The starting design was a 118-residue nanobody against the bacterial protein TraP.

Target sequence: MSGPTMAPVDGRRELKPEGHELLLIANESRLLDKVVNGAWQSNYIGSRGGLPKGLYDLTGAERPGKTGATKSFEGNVLHVDKKHVYQLQSNDKGKSNMVRHDLSLYKSPPDIGSMTKVDYVRGAGQVVGREQTLER

Starting nanobody: QVQLVESGGGLVQAGGSLRLSCAASGSISGIYLYGWYRQAPGKERELVAAIIVFESYTYYADSVKGRFTISRDNAKNTVYLQMNSLKPEDTAVYYCAALDFESFTDYWGQGTQVTVSS

Predicted structure:
Amino acid sequence: MSGPTMAPVDGRRELKPEGHELLLIANESRLLDKVVNGAWQSNYIGSRGGLPKGLYDLTGAERPGKTGATKSFEGNVLHVDKKHVYQLQSNDKGKSNMVRHDLSLYKSPPDIGSMTKVDYVRGAGQVVGREQTLER
Amino acid sequence: QVQLVESGGGLVQAGGSLRLSCAASGSISGIYLYGWYRQAPGKERELVAAIIVFESYTYYADSVKGRFTISRDNAKNTVYLQMNSLKPEDTAVYYCAALDFESFTDYWGQGTQVTVSS
Repeated sequence: MSGPTMAPVDGRRELKPEGHELLLIANESRLLDKVVNGAWQSNYIGSRGGLPKGLYDLTGAERPGKTGATKSFEGNVLHVDKKHVYQLQSNDKGKSNMVRHDLSLYKSPPDIGSMTKVDYVRGAGQVVGREQTLER
Repeated sequence: QVQLVESGGGLVQAGGSLRLSCAASGSISGIYLYGWYRQAPGKERELVAAIIVFESYTYYADSVKGRFTISRDNAKNTVYLQMNSLKPEDTAVYYCAALDFESFTDYWGQGTQVTVSS
């Protein structure tokens, strides 16, 4: 019945600080949304490629290296930029969260859609297994 | 649940104009985003233009910026693509698409052919 009337106050998606990035996966497309000059701007960055639909907060992703985490993160790569790999981790209750890893942990940038596992000990991360971005 | 019907395609000479329409019906109150996509033979479907229903925001692919304009008429539940200065490379089947933000369900029209002759 009722649609997304932009539940936020003015019928708009909540504005974030300048430079905030979201990944929108829908309509067989991946769009990178970024706040530029006080407004959201979307840029098409590729096909959906079988990735789960959703609106993912890239800037707000969990940062195990910064938080000093000791735990393992496993899930599909949804996005890669010049500095980070963004992973969708599913917990045991079926909920998902975005985790970002330094790209430097990888010998080469992983493929969008590939599975990756990164183990952290007090914020020091290591990609588990063989270089997954080199295999199909 | 949501139906999208495109119209306005056809044959036009290079330099000409066409206006595509996408009439939306059904349970459309949840639609967050409308997009126009195109697919030429042997090529992947590409996003041409998009409009976010609740924000003053539009997107255009670089190949169509300055020539194409997306707009929406809330009263008619219709999304338009005004295509000016058409080129032979704009030849494709054009599809209207919509995203229901709550369910992230994608809806697609059946497409309308645009052919630009030299």

Numbering runs sequentially along each chain, not by an antibody scheme. All structures and binding changes here were computed, and none was measured.

The nanobody's CDR3 lay against target strands, with Leu99 on target Ala26, and Phe104 along target Lys53, Gly54 and Leu55. Binder Tyr37, Asp106 and Trp108 gathered around target Asn27. In CDR2, Tyr57 and Tyr59 rested on target Trp40, Ser42 and Tyr44, while Glu55 paired with target Arg13, also reached by CDR1's Tyr32.

## Variant 1: L33V/A97V

L33V/A97V was predicted to bind worse than the start. Binder Leu33 (CDR1) had grazed target Leu24, Asn27 and Leu31, and Ala97 (CDR3) had grazed Asn27. The variant could not be placed reliably, leaving it unclear which valine was responsible.

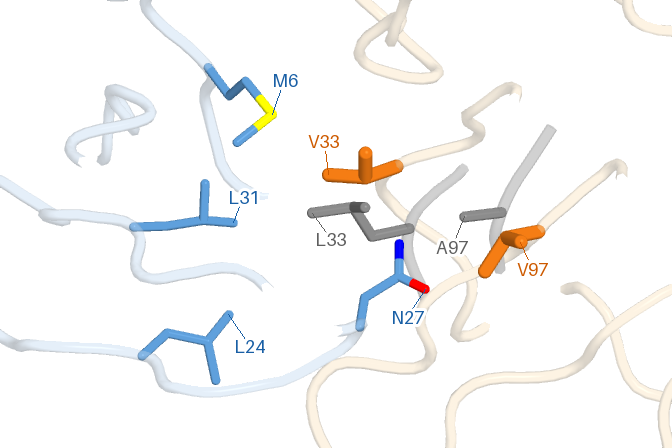
L33V/A97V near target Leu24, Asn27 and Leu31, with old side chains gray, new ones orange and target residues blue. In every panel, a dashed line is a polar contact in that particular model; the text goes by what most predictions agree on, which may be fewer bonds.

## Variant 2: D106R

Predicted affinity fell with D106R. Binder Asp106 had hydrogen-bonded to the side chain and backbone of target Asn27, though close to the like-charged Glu28. Arginine gave no dependable model, suggesting that a short hydrogen-bond acceptor mattered more than relieving repulsion.

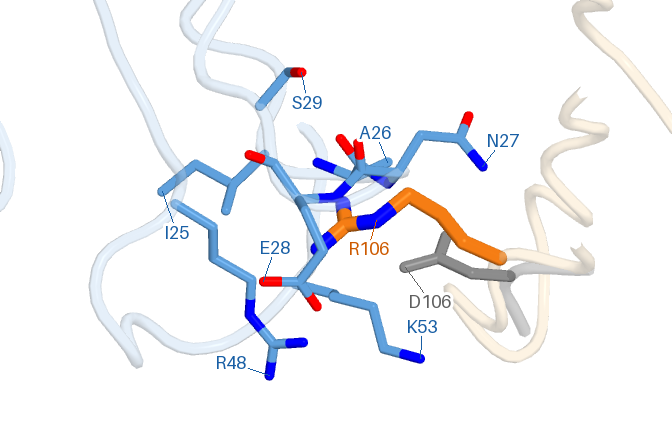
D106R overlaid on the earlier pose, near target Asn27, Glu28 and Lys53.

## Variant 3: S29E

S29E left predicted affinity about level. Neither serine nor glutamate at this CDR1 position kept a steady contact with TraP, so the added charge apparently found no partner.

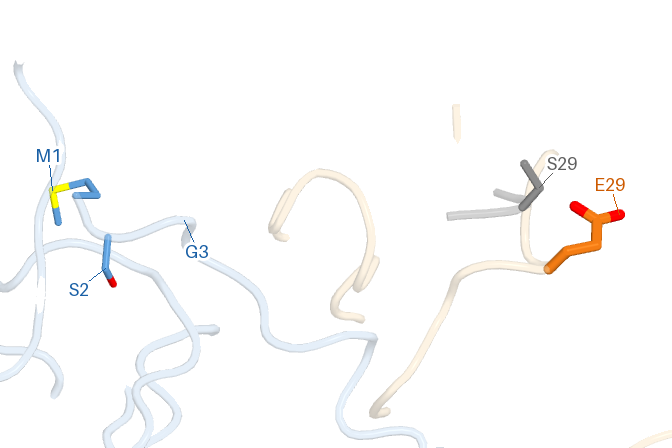
S29E with target Met1, Ser2 and Gly3.

## Variant 4: L99P

The L99P variant was predicted to bind worse. Binder Leu99 had rested on target Ala26, and with proline the binding mode became uncertain. Proline's short reach and constrained backbone may have distorted CDR3.

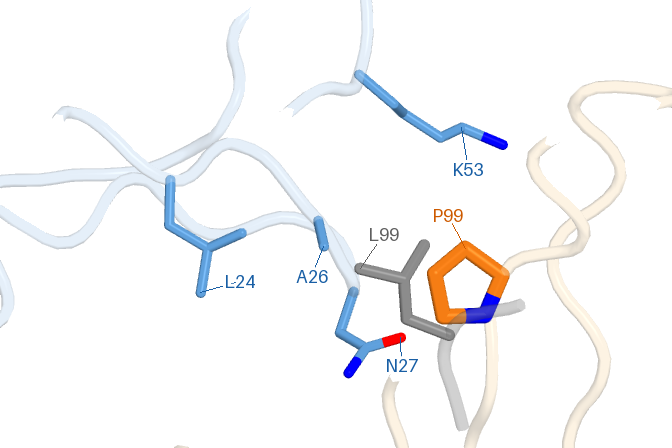
L99P near target Leu24, Ala26 and Lys53.

## Variant 5: A97P

With A97P, predicted affinity fell. Binder Ala97 had only brushed target Asn27, so lost contact explains little. No reliable pose emerged, perhaps because proline disturbed the strand leading into CDR3.

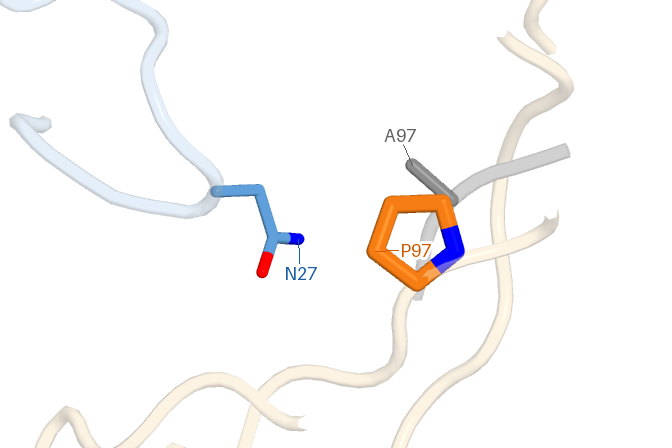
A97P beside target Asn27.

## Variant 6: G30T

G30T made no appreciable difference to predicted binding. This CDR1 position had no lasting target contact as either glycine or threonine.

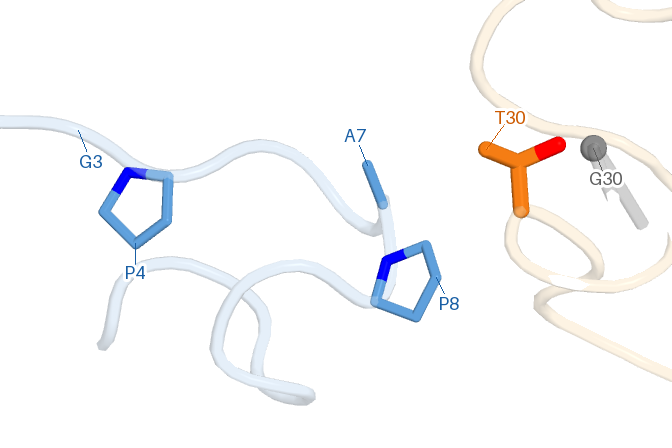
G30T with target Pro4, Ala7 and Pro8.

## Variant 7: F104L/D106Y

F104L/D106Y was predicted to bind worse. Binder Phe104 had covered target Lys53 through Leu55, and Asp106 had held target Asn27. Both CDR3 contacts were altered at once and no trustworthy pose resulted, so their effects could not be separated.

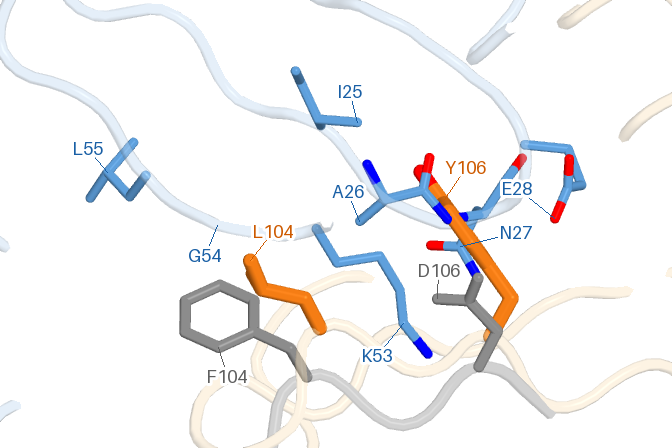
F104L/D106Y overlaid on the earlier pose, near target Asn27, Lys53 and Leu55.

## Variant 8: F54S

Predicted affinity held roughly steady with F54S. Serine gave up the CDR2 ring's contacts with target Met6 and Gly11, and binder Tyr32 lost its hydrogen bond to target Arg13. Binder Phe101 picked up target Val9, possibly compensating.

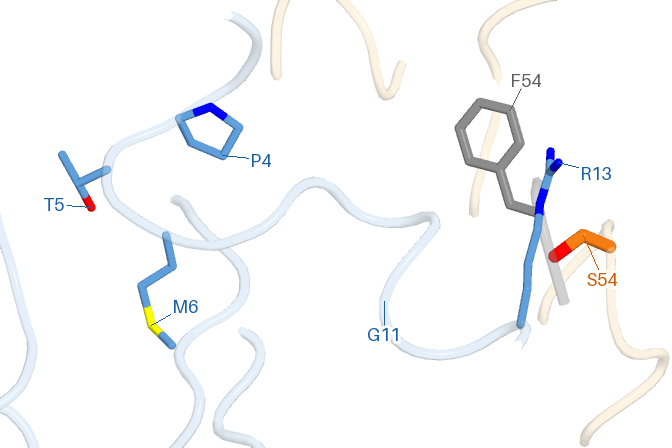
F54S near target Met6, Gly11 and Arg13.

## Variant 9: Y59F/D106N

For Y59F/D106N, predicted affinity fell. Binder Tyr59 had leaned on target Tyr44, and Asp106 had bonded to target Asn27. Removing a hydroxyl and a charge preserved both shapes, yet the complex could not be modelled reliably. Neither change was isolated.

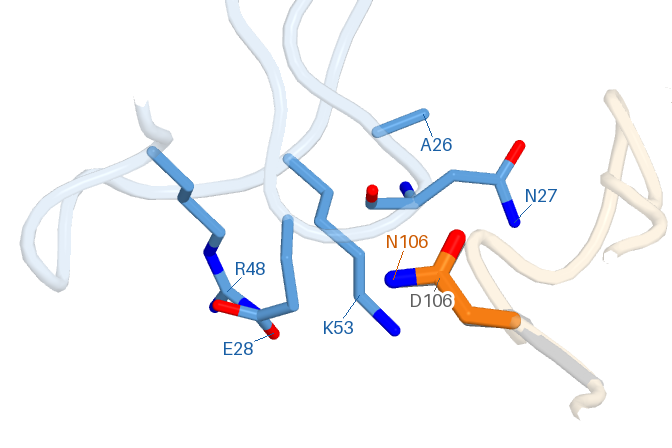
D106N overlaid on the earlier pose, near target Asn27, Glu28 and Lys53.

## Variant 10: E55P

E55P was predicted to bind about as well as the current lead. Binder Glu55's salt bridge to target Arg13 disappeared, and proline merely skimmed target Arg12. That bridge apparently contributed little.

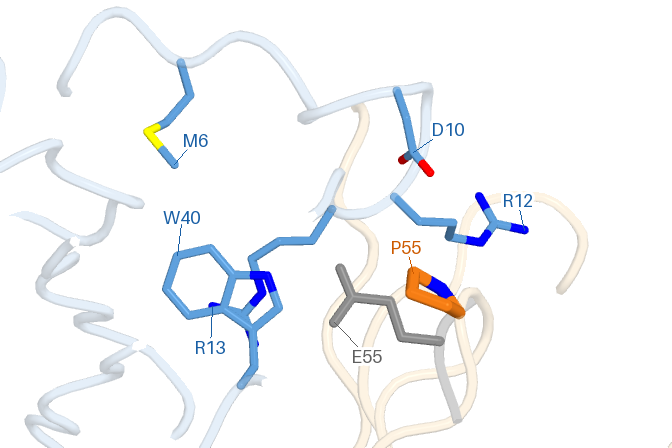
E55P near target Arg12, Arg13 and Trp40.

## Variant 11: E102T/D106S

E102T/D106S lowered predicted affinity and left the pose unresolved. Binder Glu102 had scarcely reached target Ser2, whereas Asp106 had gripped target Asn27. Given the other results at 106, losing aspartate was the likelier cause, though this remained unproven.

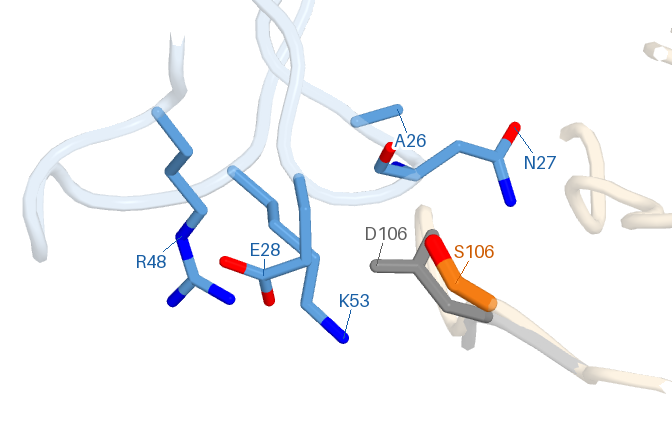
D106S overlaid on the earlier pose, near target Asn27, Glu28 and Lys53.

## Variant 12: I52F

I52F was predicted to bind far better, and it became the current lead. In CDR2, Ile52 had made only glancing contact with target Arg13 and Ser42. Phenylalanine settled against Ser42, its broad ring plausibly filling space that isoleucine had left open.

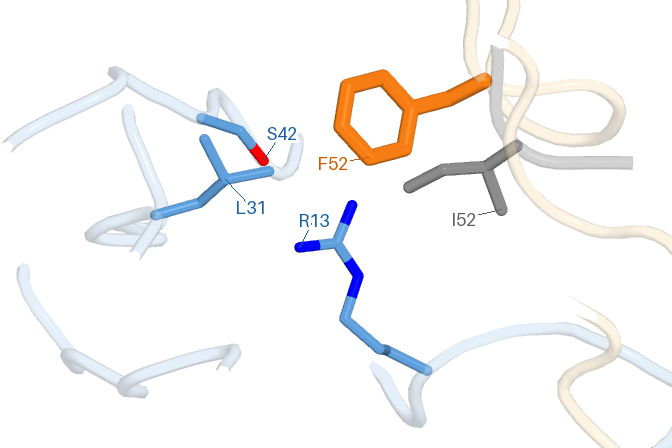
I52F near target Arg13, Leu31 and Ser42.

## Variant 13: E55T/F104N

Adding E55T/F104N to the current lead made predicted affinity fall sharply. Binder Glu55 had paired with target Arg13, and Phe104 had covered target Leu24 and Lys53 through Leu55. No credible pose remained. Since E55P had been tolerated, losing the ring's hydrophobic cover was a plausible but untested explanation.

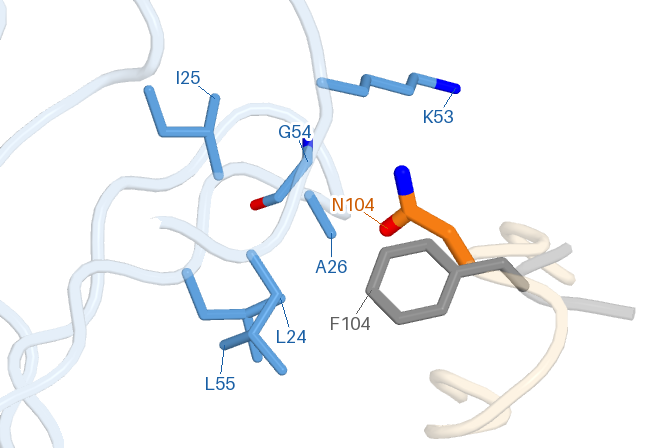
F104N near target Leu24, Lys53, Gly54 and Leu55.

## Variant 14: L99W

L99W was predicted to bind worse than the current lead. Tryptophan reached beyond target Ala26 to Leu24, Lys53 and Gly54, but binder Phe104 lost its packing against those same added residues. The two large rings seemed to compete for one patch.

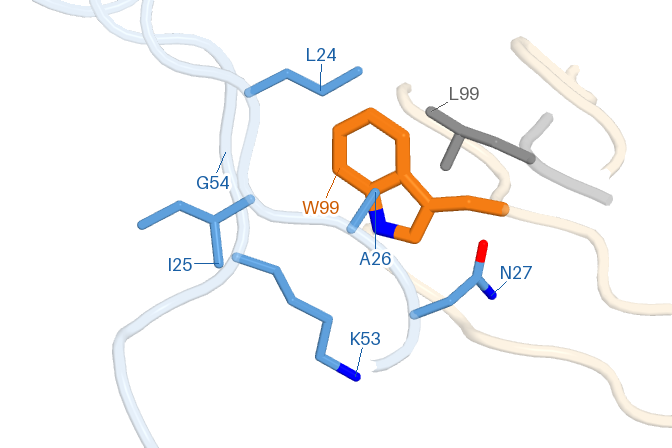
L99W near target Leu24, Ala26, Lys53 and Gly54.

## Variant 15: L99W/F104N

Predicted affinity rose with L99W/F104N, which became the current lead, retaining I52F. Trp99 covered target Leu24, Ala26, Gly54 and Leu55, while Asn104 lay against target Lys53 and hydrogen-bonded to its backbone. Binder Tyr32 and Leu33 also gained contact with target Leu24. Glu55's salt bridge and Tyr37's bond to the target Asn27 backbone were lost, but Asp106 no longer crowded target Glu28.

Only F104N distinguished this from variant 14. The smaller residue probably made room for tryptophan, which in turn replaced the missing hydrophobic cover.

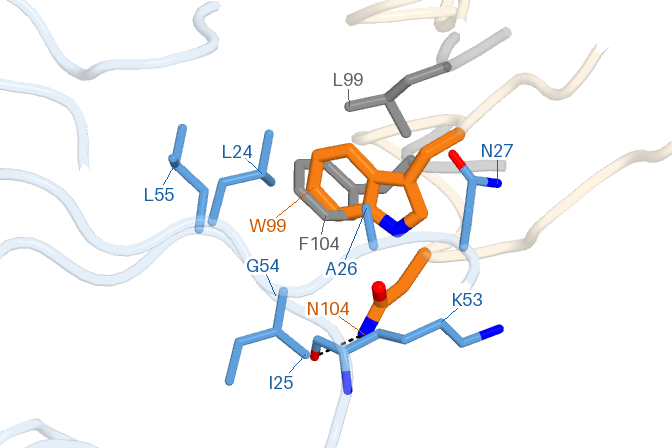
L99W/F104N near target Leu24, Ala26, Lys53 and Leu55.

## Variant 16: E55D

E55D was predicted to bind better and was carried forward. In the current lead, binder Glu55 had touched target Arg13 without a salt bridge. The shorter aspartate formed one with target Arg12, apparently placing its charge more suitably. Binder Phe52 also met Arg12, and Tyr32 bonded to its backbone, while Phe101 lost target Ala7.

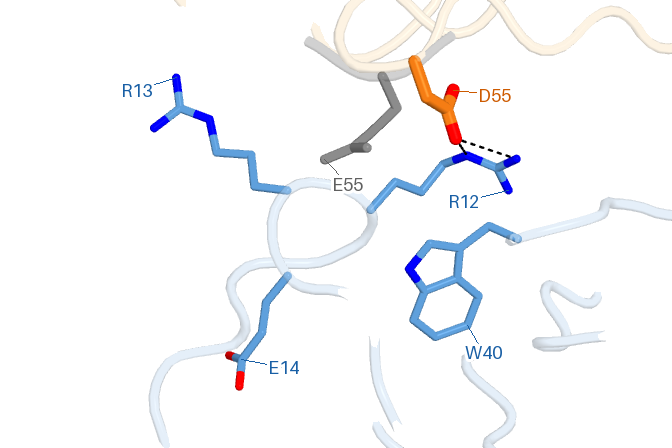
E55D near target Arg12, Arg13 and Trp40.

## The final design

The best design overall carried I52F/E55D/L99W/F104N. It was predicted to bind far better than the start, with a confidently modelled interface.

Final nanobody: QVQLVESGGGLVQAGGSLRLSCAASGSISGIYLYGWYRQAPGKERELVAAIFVFDSYTYYADSVKGRFTISRDNAKNTVYLQMNSLKPEDTAVYYCAAWDFESNTDYWGQGTQVTVSS

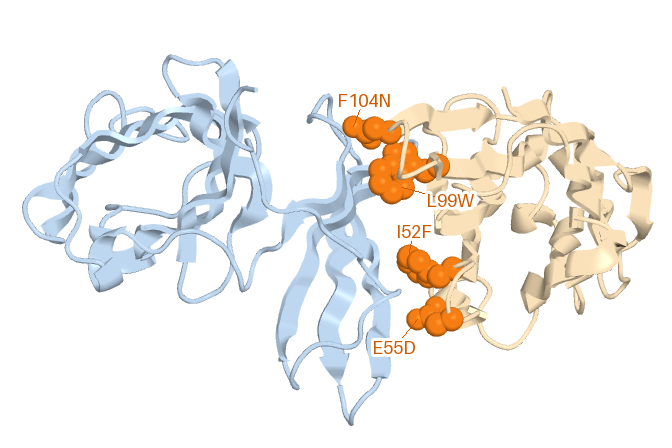
The whole final complex, with TraP pale blue, the nanobody pale orange and the changed side chains as orange spheres.

The predictions favor an aromatic ring at binder position 52 against target Ser42, and a short acid at 55 beside target Arg12. They favor one large ring over target Leu24, Ala26 and Gly54, best supplied by Trp99 with the smaller, polar Asn104 beside it.

They also favor keeping Asp106, which bonded to target Asn27 and finally paired with target Lys53. Every variant replacing it was predicted to bind worse, although only arginine was tested alone. Binder Tyr32, Tyr37, Tyr57, Tyr59 and Trp108 supplied further aromatic contacts, but their individual worth was not tested. The changes tried at binder positions 29, 30 and 54 mattered little.

The predictions argue against proline at 97 or 99, against crowding Trp99 with Phe104, and, less certainly, against shrinking 104 without a ring to take its place.